# A nanobody against a PepSY domain

The starting design is a nanobody (VHH) whose three binding loops, CDR1 to CDR3, rest against a PepSY domain-containing protein from Chloroflexota.

Target, possibly one domain of the full protein: MSPSETASQAAQAELARRLNVSAEQIQVVSIESVEWPDASLGCPQPGQMYIQVITPGYKVTLSAAGQRYEVHTDLKGRAVMCR

Starting nanobody: EVQLVESGGGVVQPGGSLRLSCVASRITDPLLSMAWYRQTPGNQRDWLATINILGSTKYADSVKGRFTVSRDNAKNTVYLQMNSLRPEDTALYYCRDNVYDYWGQGTLVTVSS

Here is the predicted structure of the unmutated complex.
Amino acid sequence: MSPSETASQAAQAELARRLNVSAEQIQVVSIESVEWPDASLGCPQPGQMYIQVITPGYKVTLSAAGQRYEVHTDLKGRAVMCR
Amino acid sequence: EVQLVESGGGVVQPGGSLRLSCVASRITDPLLSMAWYRQTPGNQRDWLATINILGSTKYADSVKGRFTVSRDNAKNTVYLQMNSLRPEDTALYYCRDNVYDYWGQGTLVTVSS
Repeated sequence: MSPSETASQAAQAELARRLNVSAEQIQVVSIESVEWPDASLGCPQPGQMYIQVITPGYKVTLSAAGQRYEVHTDLKGRAVMCR
Repeated sequence: EVQLVESGGGVVQPGGSLRLSCVASRITDPLLSMAWYRQTPGNQRDWLATINILGSTKYADSVKGRFTVSRDNAKNTVYLQMNSLRPEDTALYYCRDNVYDYWGQGTLVTVSS
């Protein structure tokens, strides 16, 4: 799979887990290539330290049940959501 | 940020009923995917029920048939209807946001004669 396909699948899986639905019920709206400033993938947690390395990845916009969600990924399929 | 506030706890006799509410204060997320938990002193929080983004529900065996989770999207509120209450249902009851992992402060339910 291409890196963007890997990212969209990882983002869908992560959101499906949180919404308690199947991945088939989640539509990919857009995928944007991003260089994150560190390993937090643009979602830093208070008090957490991150390696300060430019981290390539994606900003994946998803839709489920008429709601939009943003999931951040690296190239390796790590997926996070910001609070 | 999401803030969750539980309410509706109180003292009730065995066999009684209560309805708990969990109000979410977040303008941009009107649909809720939520879970209810309860906790007694010195123990871990026990999962009770989940309502997913589509409205489907799941229940722990200990409460199935007695508790019902539901949602009112217009009020950003999730409910836990508790029927046929028993003394062992006495606990602090929490709601939890499944998407962002926020917890409320809890509402106390006491089932006592």

All structures and binding effects here come from computation, and none has been measured in a laboratory. Residues are numbered sequentially along each chain, not by an antibody scheme.

In CDR1, P30 lies against target Q67, L31 against target A65, and S33 against target L19. In CDR2, N52 hydrogen bonds to the backbone of target N20, while I53 and L54 together cover the target's hydrophobic L19 and V21. In CDR3, V99 and Y100 make backbone hydrogen bonds to target R18 and R83 and touch target Y69 and M81, respectively. Binder Y102 also leans on target R83.

## CDR1, CDR2 and the target's R18 to V21 segment

The candidate S33Y + V99K ranks far lower than the starting design. The small binder S33 sits against target L19, and V99 meets the ring of target Y69, but the mutant has no reliable docked position. Crowding by tyrosine or a new charge near target R18 could each be responsible.

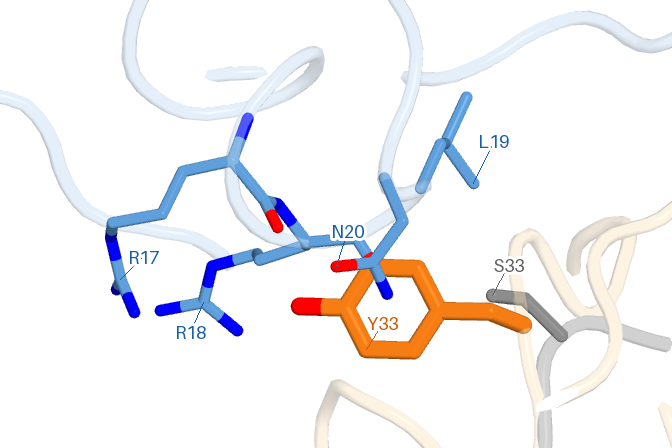
S33Y overlaid on the earlier pose near target R17, R18, L19 and N20, with the old side chain gray, the new one orange and target residues blue. Each close-up shows one of several predicted models, with close polar atoms joined by dashes; some don't hold up in repeat predictions, and the text doesn't count them.

P30Q + I53L is a better predicted binder and becomes the parent sequence, the design on which further mutations are made. Q30 gives up proline's contact with target Q67. L53 keeps isoleucine's contacts with target L19 and V21, extends to A64 and A65, and forms a backbone-to-backbone hydrogen bond with L19. Binder V99 also gains contact with target L19. Leucine branches farther from the backbone than isoleucine and may fit this nonpolar patch better, although neither mutation is tested alone.

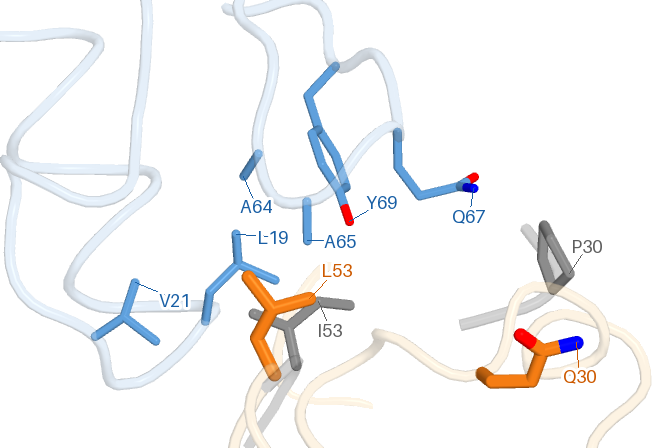
P30Q + I53L with target L19, V21, A64, A65, Q67 and Y69.

K58R leaves the ranking about where it was and is not kept. Neither lysine nor arginine at this CDR2 position holds a contact with the target, and the charge is unchanged.

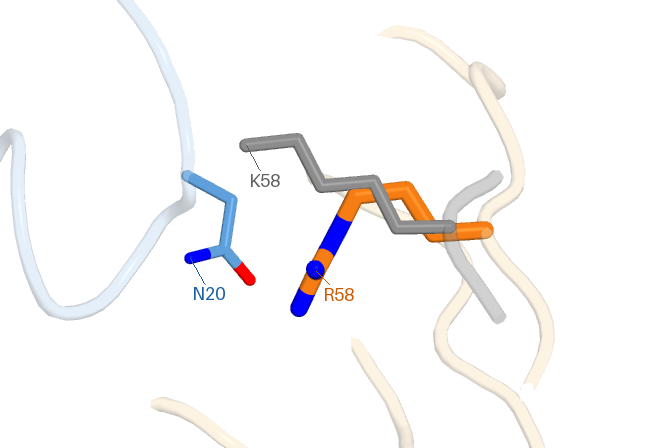
K58R with target N20.

With S33N + N52L comes a large predicted loss. In the parent sequence, S33 hydrogen bonds to the backbone of target R18, and N52 to that of target N20. The mutant cannot be placed with confidence. Leucine has no side-chain group to replace the N52 bond, and asparagine may be too large for position 33, so either could be at fault.

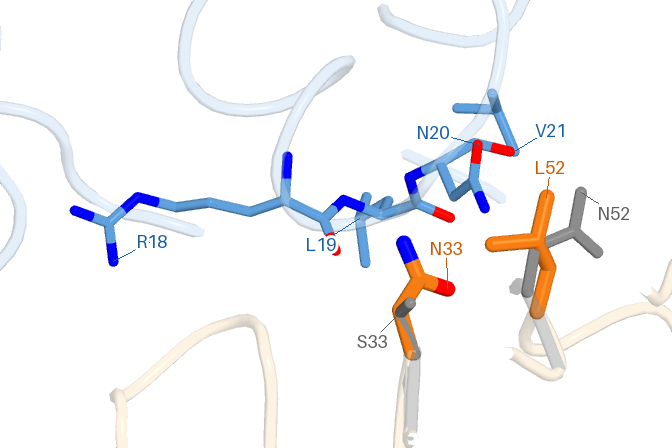
S33N + N52L superimposed on the earlier pose, with target R18, L19, N20 and V21.

S33F on its own underperforms badly in silico. It removes the hydroxyl that bonds to the backbone of target R18 and puts a large ring where serine fits against target L19. No dependable pose results, which suggests that this site has little spare room, needs the hydroxyl, or both.

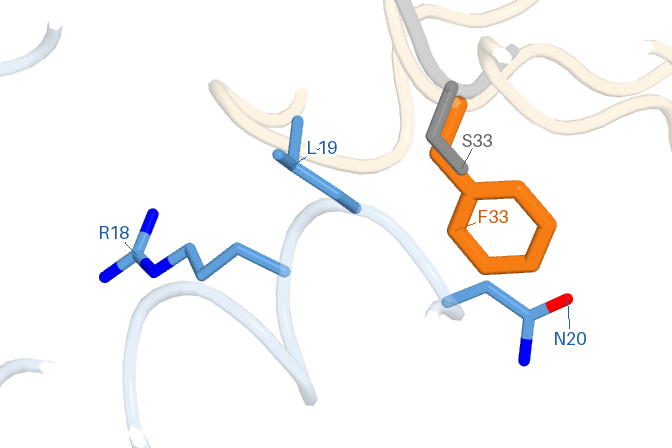
S33F with target R18, L19 and N20.

L31F + L53K is a poorer predicted binder. L31 only grazes target A65 and Q67, and F31 finds no lasting partner. K53 loses all of leucine's contacts, including the backbone bond with target L19. Binder N52, L54 and V99 lose packing too, though L32 now reaches target L19. A charged lysine probably suits the nonpolar patch poorly, but its effect cannot be separated from that of F31.

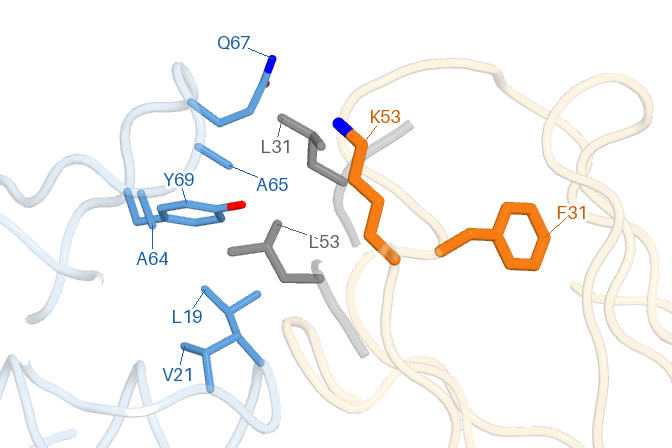
L31F + L53K with target L19, V21, A64, A65, Q67 and Y69.

S33E is predicted to destabilize the complex severely. Serine's fit against target R18 and L19 gives way to an uncertain pose. Glutamate might seem a natural partner for an arginine, but serine bonds to the backbone of R18, and a longer, charged side chain is unlikely to reproduce that geometry.

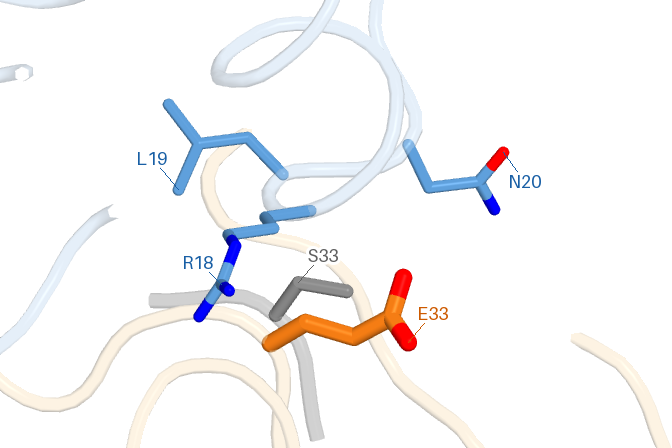
S33E beside target R18, L19 and N20.

## The CDR1 and CDR3 flanks

L31W ranks about level with the parent sequence, which stays in place. Leucine's faint contacts with target A65 and Q67 disappear, tryptophan forms no stable ones, and binder L32 picks up target Q67. In this pose, position 31 seems to contribute little.

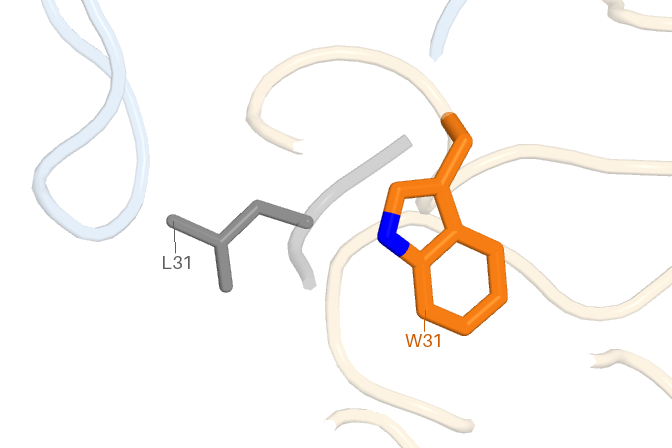
L31W, with the old binder overlaid on the new pose.

D101S brings no clear predicted change and is set aside. Binder D101 forms a salt bridge with target R18 and a backbone hydrogen bond to target R83, while serine maintains neither. A conspicuous ion pair can be worth little, perhaps because both charges are also well served by water.

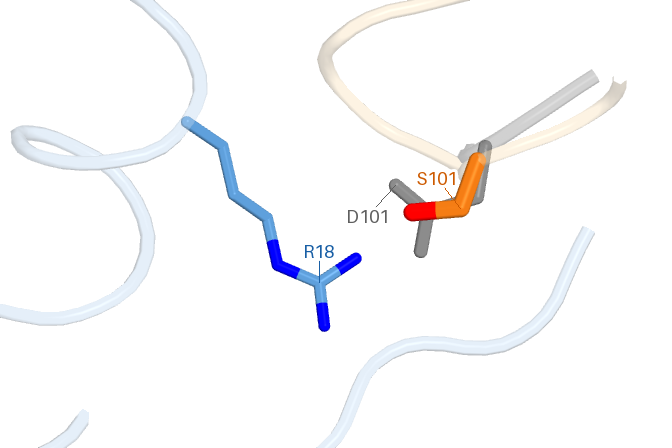
D101S with target R18.

The pair L31I + N52R ranks far lower. L31 is only marginally engaged here, whereas N52 both touches and hydrogen bonds to target N20. The mutant has no trustworthy pose. Arginine may be too long to stand in for asparagine, though the accompanying mutation leaves that unproven.

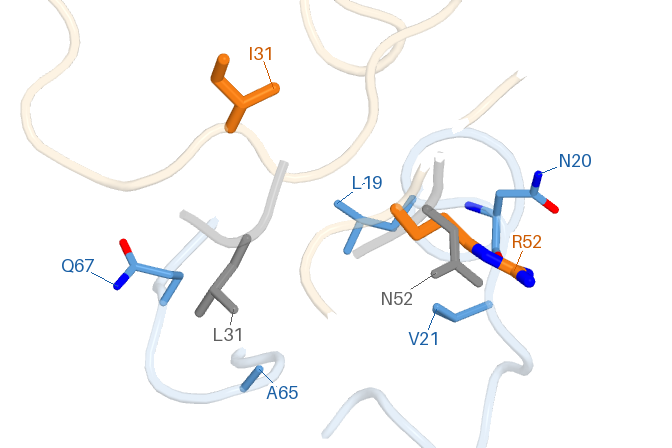
L31I + N52R laid over the earlier pose, with target L19, N20, V21, A65 and Q67.

D29F yields a large predicted gain and joins the parent sequence. Aspartate only brushes target Q67, and phenylalanine has no persistent target contact, so direct contacts do not explain the result. Its neighbour L31, however, now rests on target Y69 and makes a backbone hydrogen bond to it. Meanwhile, binder L53 loses its backbone bond to target L19, L54 leaves target V21, and V99 leaves target L19. F29 may reshape CDR1 so that it settles against the target strand carrying Y69.

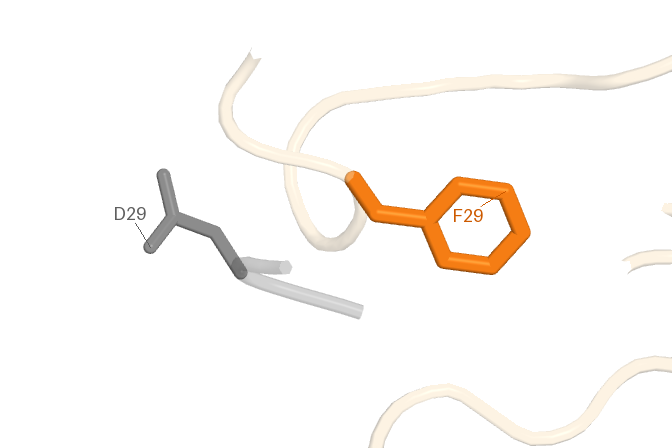
D29F, with the old binder superimposed on the new pose.

T50N + N98L performs much like the new parent sequence in silico and is not carried forward. T50's packing against target N20 fades to a light touch, while position 98 skims target R18 and N20 with either side chain. Binder S33 gains a hydrogen bond to the backbone of target L19, but N52 loses its packing on target N20 and D101 its salt bridge. These changes may roughly cancel.

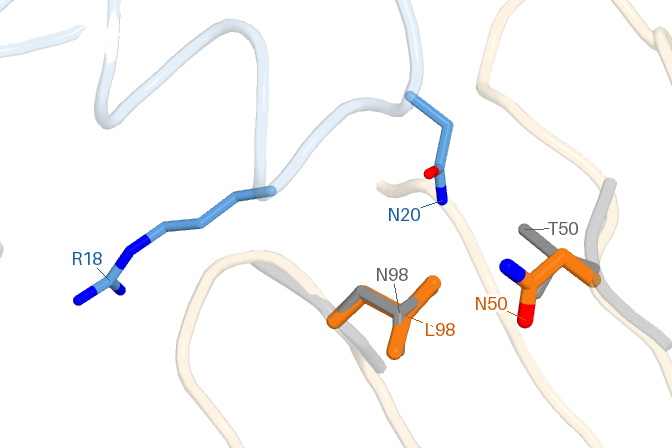
T50N + N98L with target R18 and N20.

Y102K makes a much poorer predicted binder. Lysine still touches target R83, as tyrosine does, but binder Y100 loses its backbone bond to that residue and T50 comes away from target N20. An aromatic ring can lie favorably against arginine, whereas lysine brings a like charge, which may unsettle this end of CDR3.

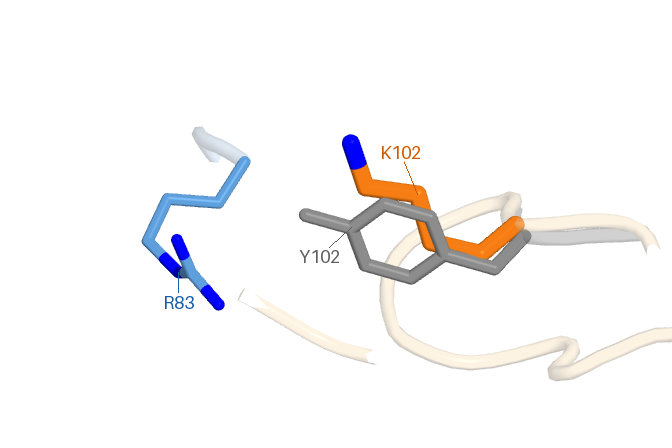
Y102K with target R83.

## Position 31 and the target's Q67 to Y69 strand

L31I + N98L underperforms the parent sequence by a wide margin in silico. L31 by now contacts target Q67 and Y69 and bonds to Y69 through its backbone, and I31 retains none of this. Position 98 remains peripheral. Binder S33, L54 and V99 recover contacts seen before D29F, while T50's packing and D101's salt bridge vanish. Since N98L is tolerated alongside T50N, suspicion falls on isoleucine, whose branch next to the backbone may hinder the approach to the strand. It is not tested alone, however.

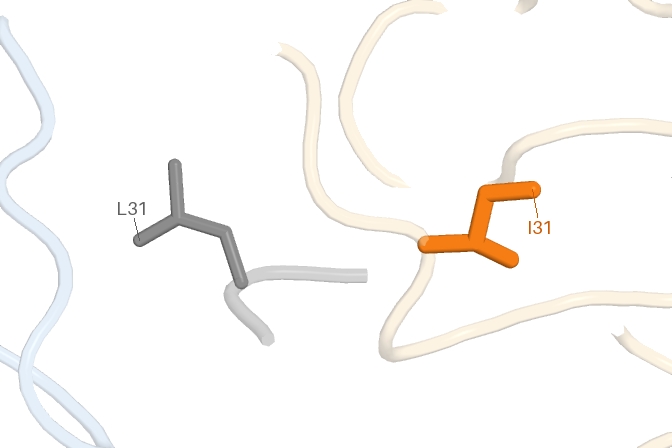
L31I, with the old binder laid over the new pose.

L31Q is predicted to stabilize the complex and is adopted into the parent sequence. Glutamine preserves leucine's contacts with target Q67 and Y69, including the backbone bond, and adds a hydrogen bond to the backbone of target R68. Binder L53 loses its contact with target L19. The likely advantage is that glutamine can lie along the strand while its amide satisfies an exposed backbone group, which leucine's side chain cannot do.

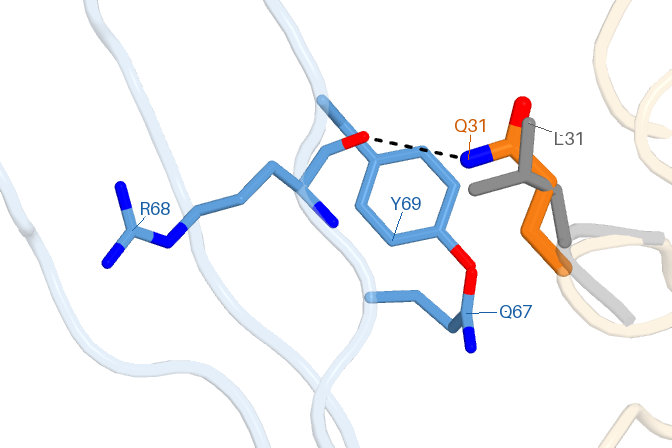
L31Q with target Q67, R68 and Y69.

## Around target R18, L19 and R83

For D101Y, the predicted loss is large. Aspartate links to target R18 and R83, while the tyrosine mutant has no convincing placement. Because serine is tolerated here in an earlier parent sequence, the ring's bulk is a more plausible cause than the missing charge.

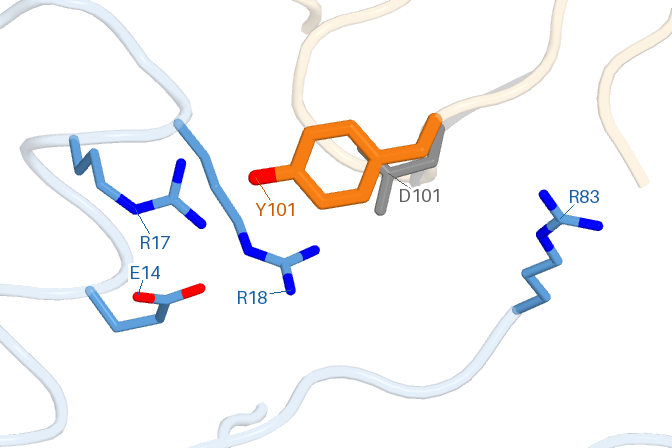
D101Y overlaid on the earlier pose, with target E14, R17, R18 and R83.

L53Y + Y100G ranks far below the parent sequence. L53 touches target A65, and Y100 lies across target M81 and R83 with a backbone bond to the latter. With both mutated, the binding mode is unresolved. Glycine removes a broad packing surface and may loosen CDR3, while tyrosine may overfill position 53. Their separate shares are unknown.

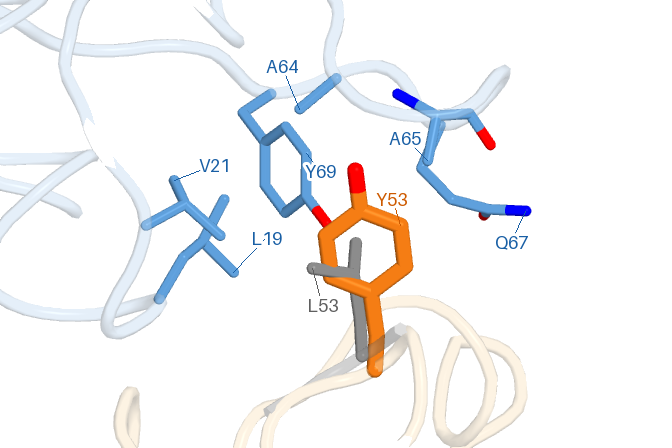
L53Y placed on the earlier pose, with target L19, V21, A64, A65, Q67 and Y69.

D101E is predicted to bind about as well as the parent sequence, which is retained. Glutamate keeps the backbone bond to target R83 but, despite its charge, not the salt bridge to target R18. Binder L53 and V99 regain contact with target L19. Again the salt bridge appears dispensable.

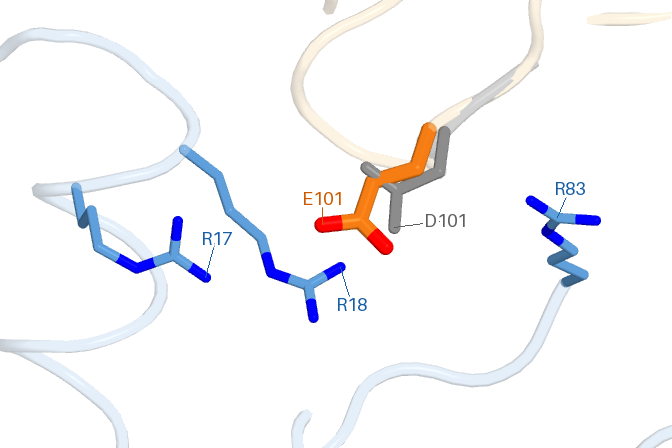
D101E with target R17, R18 and R83.

S33R is a far poorer predicted binder. Serine now nestles against target L19 and hydrogen bonds to target N20, whereas arginine leaves the pose in doubt. Aromatic, acidic and basic replacements all fare badly on their own here, pointing to limited space or a need for the hydroxyl more than to charge.

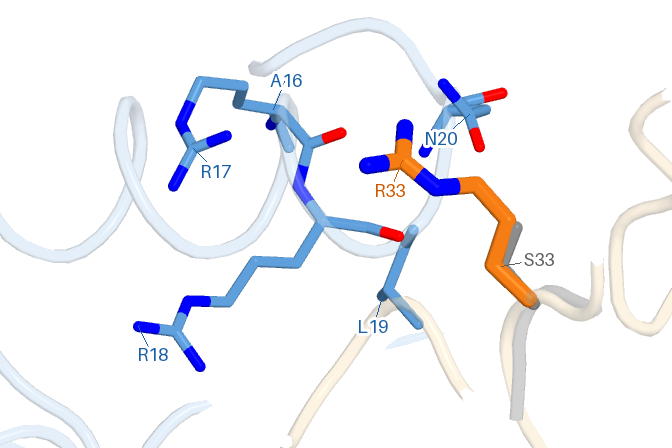
S33R superimposed on the earlier pose, with target A16, R17, R18, L19 and N20.

## The interface as a whole

The best design carries D29F + P30Q + L31Q + I53L. It ranks far higher than the starting design, and its interface is predicted with confidence.

Final sequence: EVQLVESGGGVVQPGGSLRLSCVASRITFQQLSMAWYRQTPGNQRDWLATINLLGSTKYADSVKGRFTVSRDNAKNTVYLQMNSLRPEDTALYYCRDNVYDYWGQGTLVTVSS

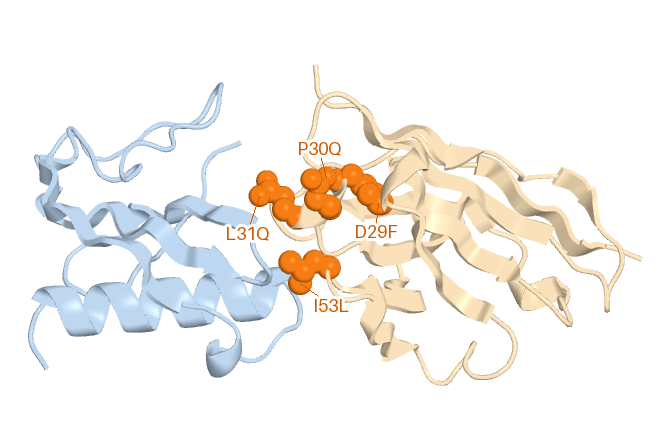
The final complex, with the target pale blue, the binder pale orange and the side chains that differ from the start as orange spheres.

The predictions favor a binder that hydrogen bonds to the target's exposed backbone and packs closely around those bonds. Along the target's Q67 to Y69 strand, they prefer glutamine at binder position 31, with F29 apparently helping indirectly. At target L19 and N20, they favor keeping the small, polar S33. They also support N52 and an aliphatic L53 beside target A65, although that evidence comes only from paired mutations.

In CDR3, the favored design keeps V99 against target Y69 and M81, and aromatic side chains at 100 and 102 against target R83. Binder position 101 accepts serine or glutamate in the backgrounds tried. The clearest things to avoid, by these predictions, are larger side chains at 33, tyrosine at 101 and lysine at 102. With less certainty, they also argue against isoleucine at 31, lysine or tyrosine at 53, and replacing N52 or Y100.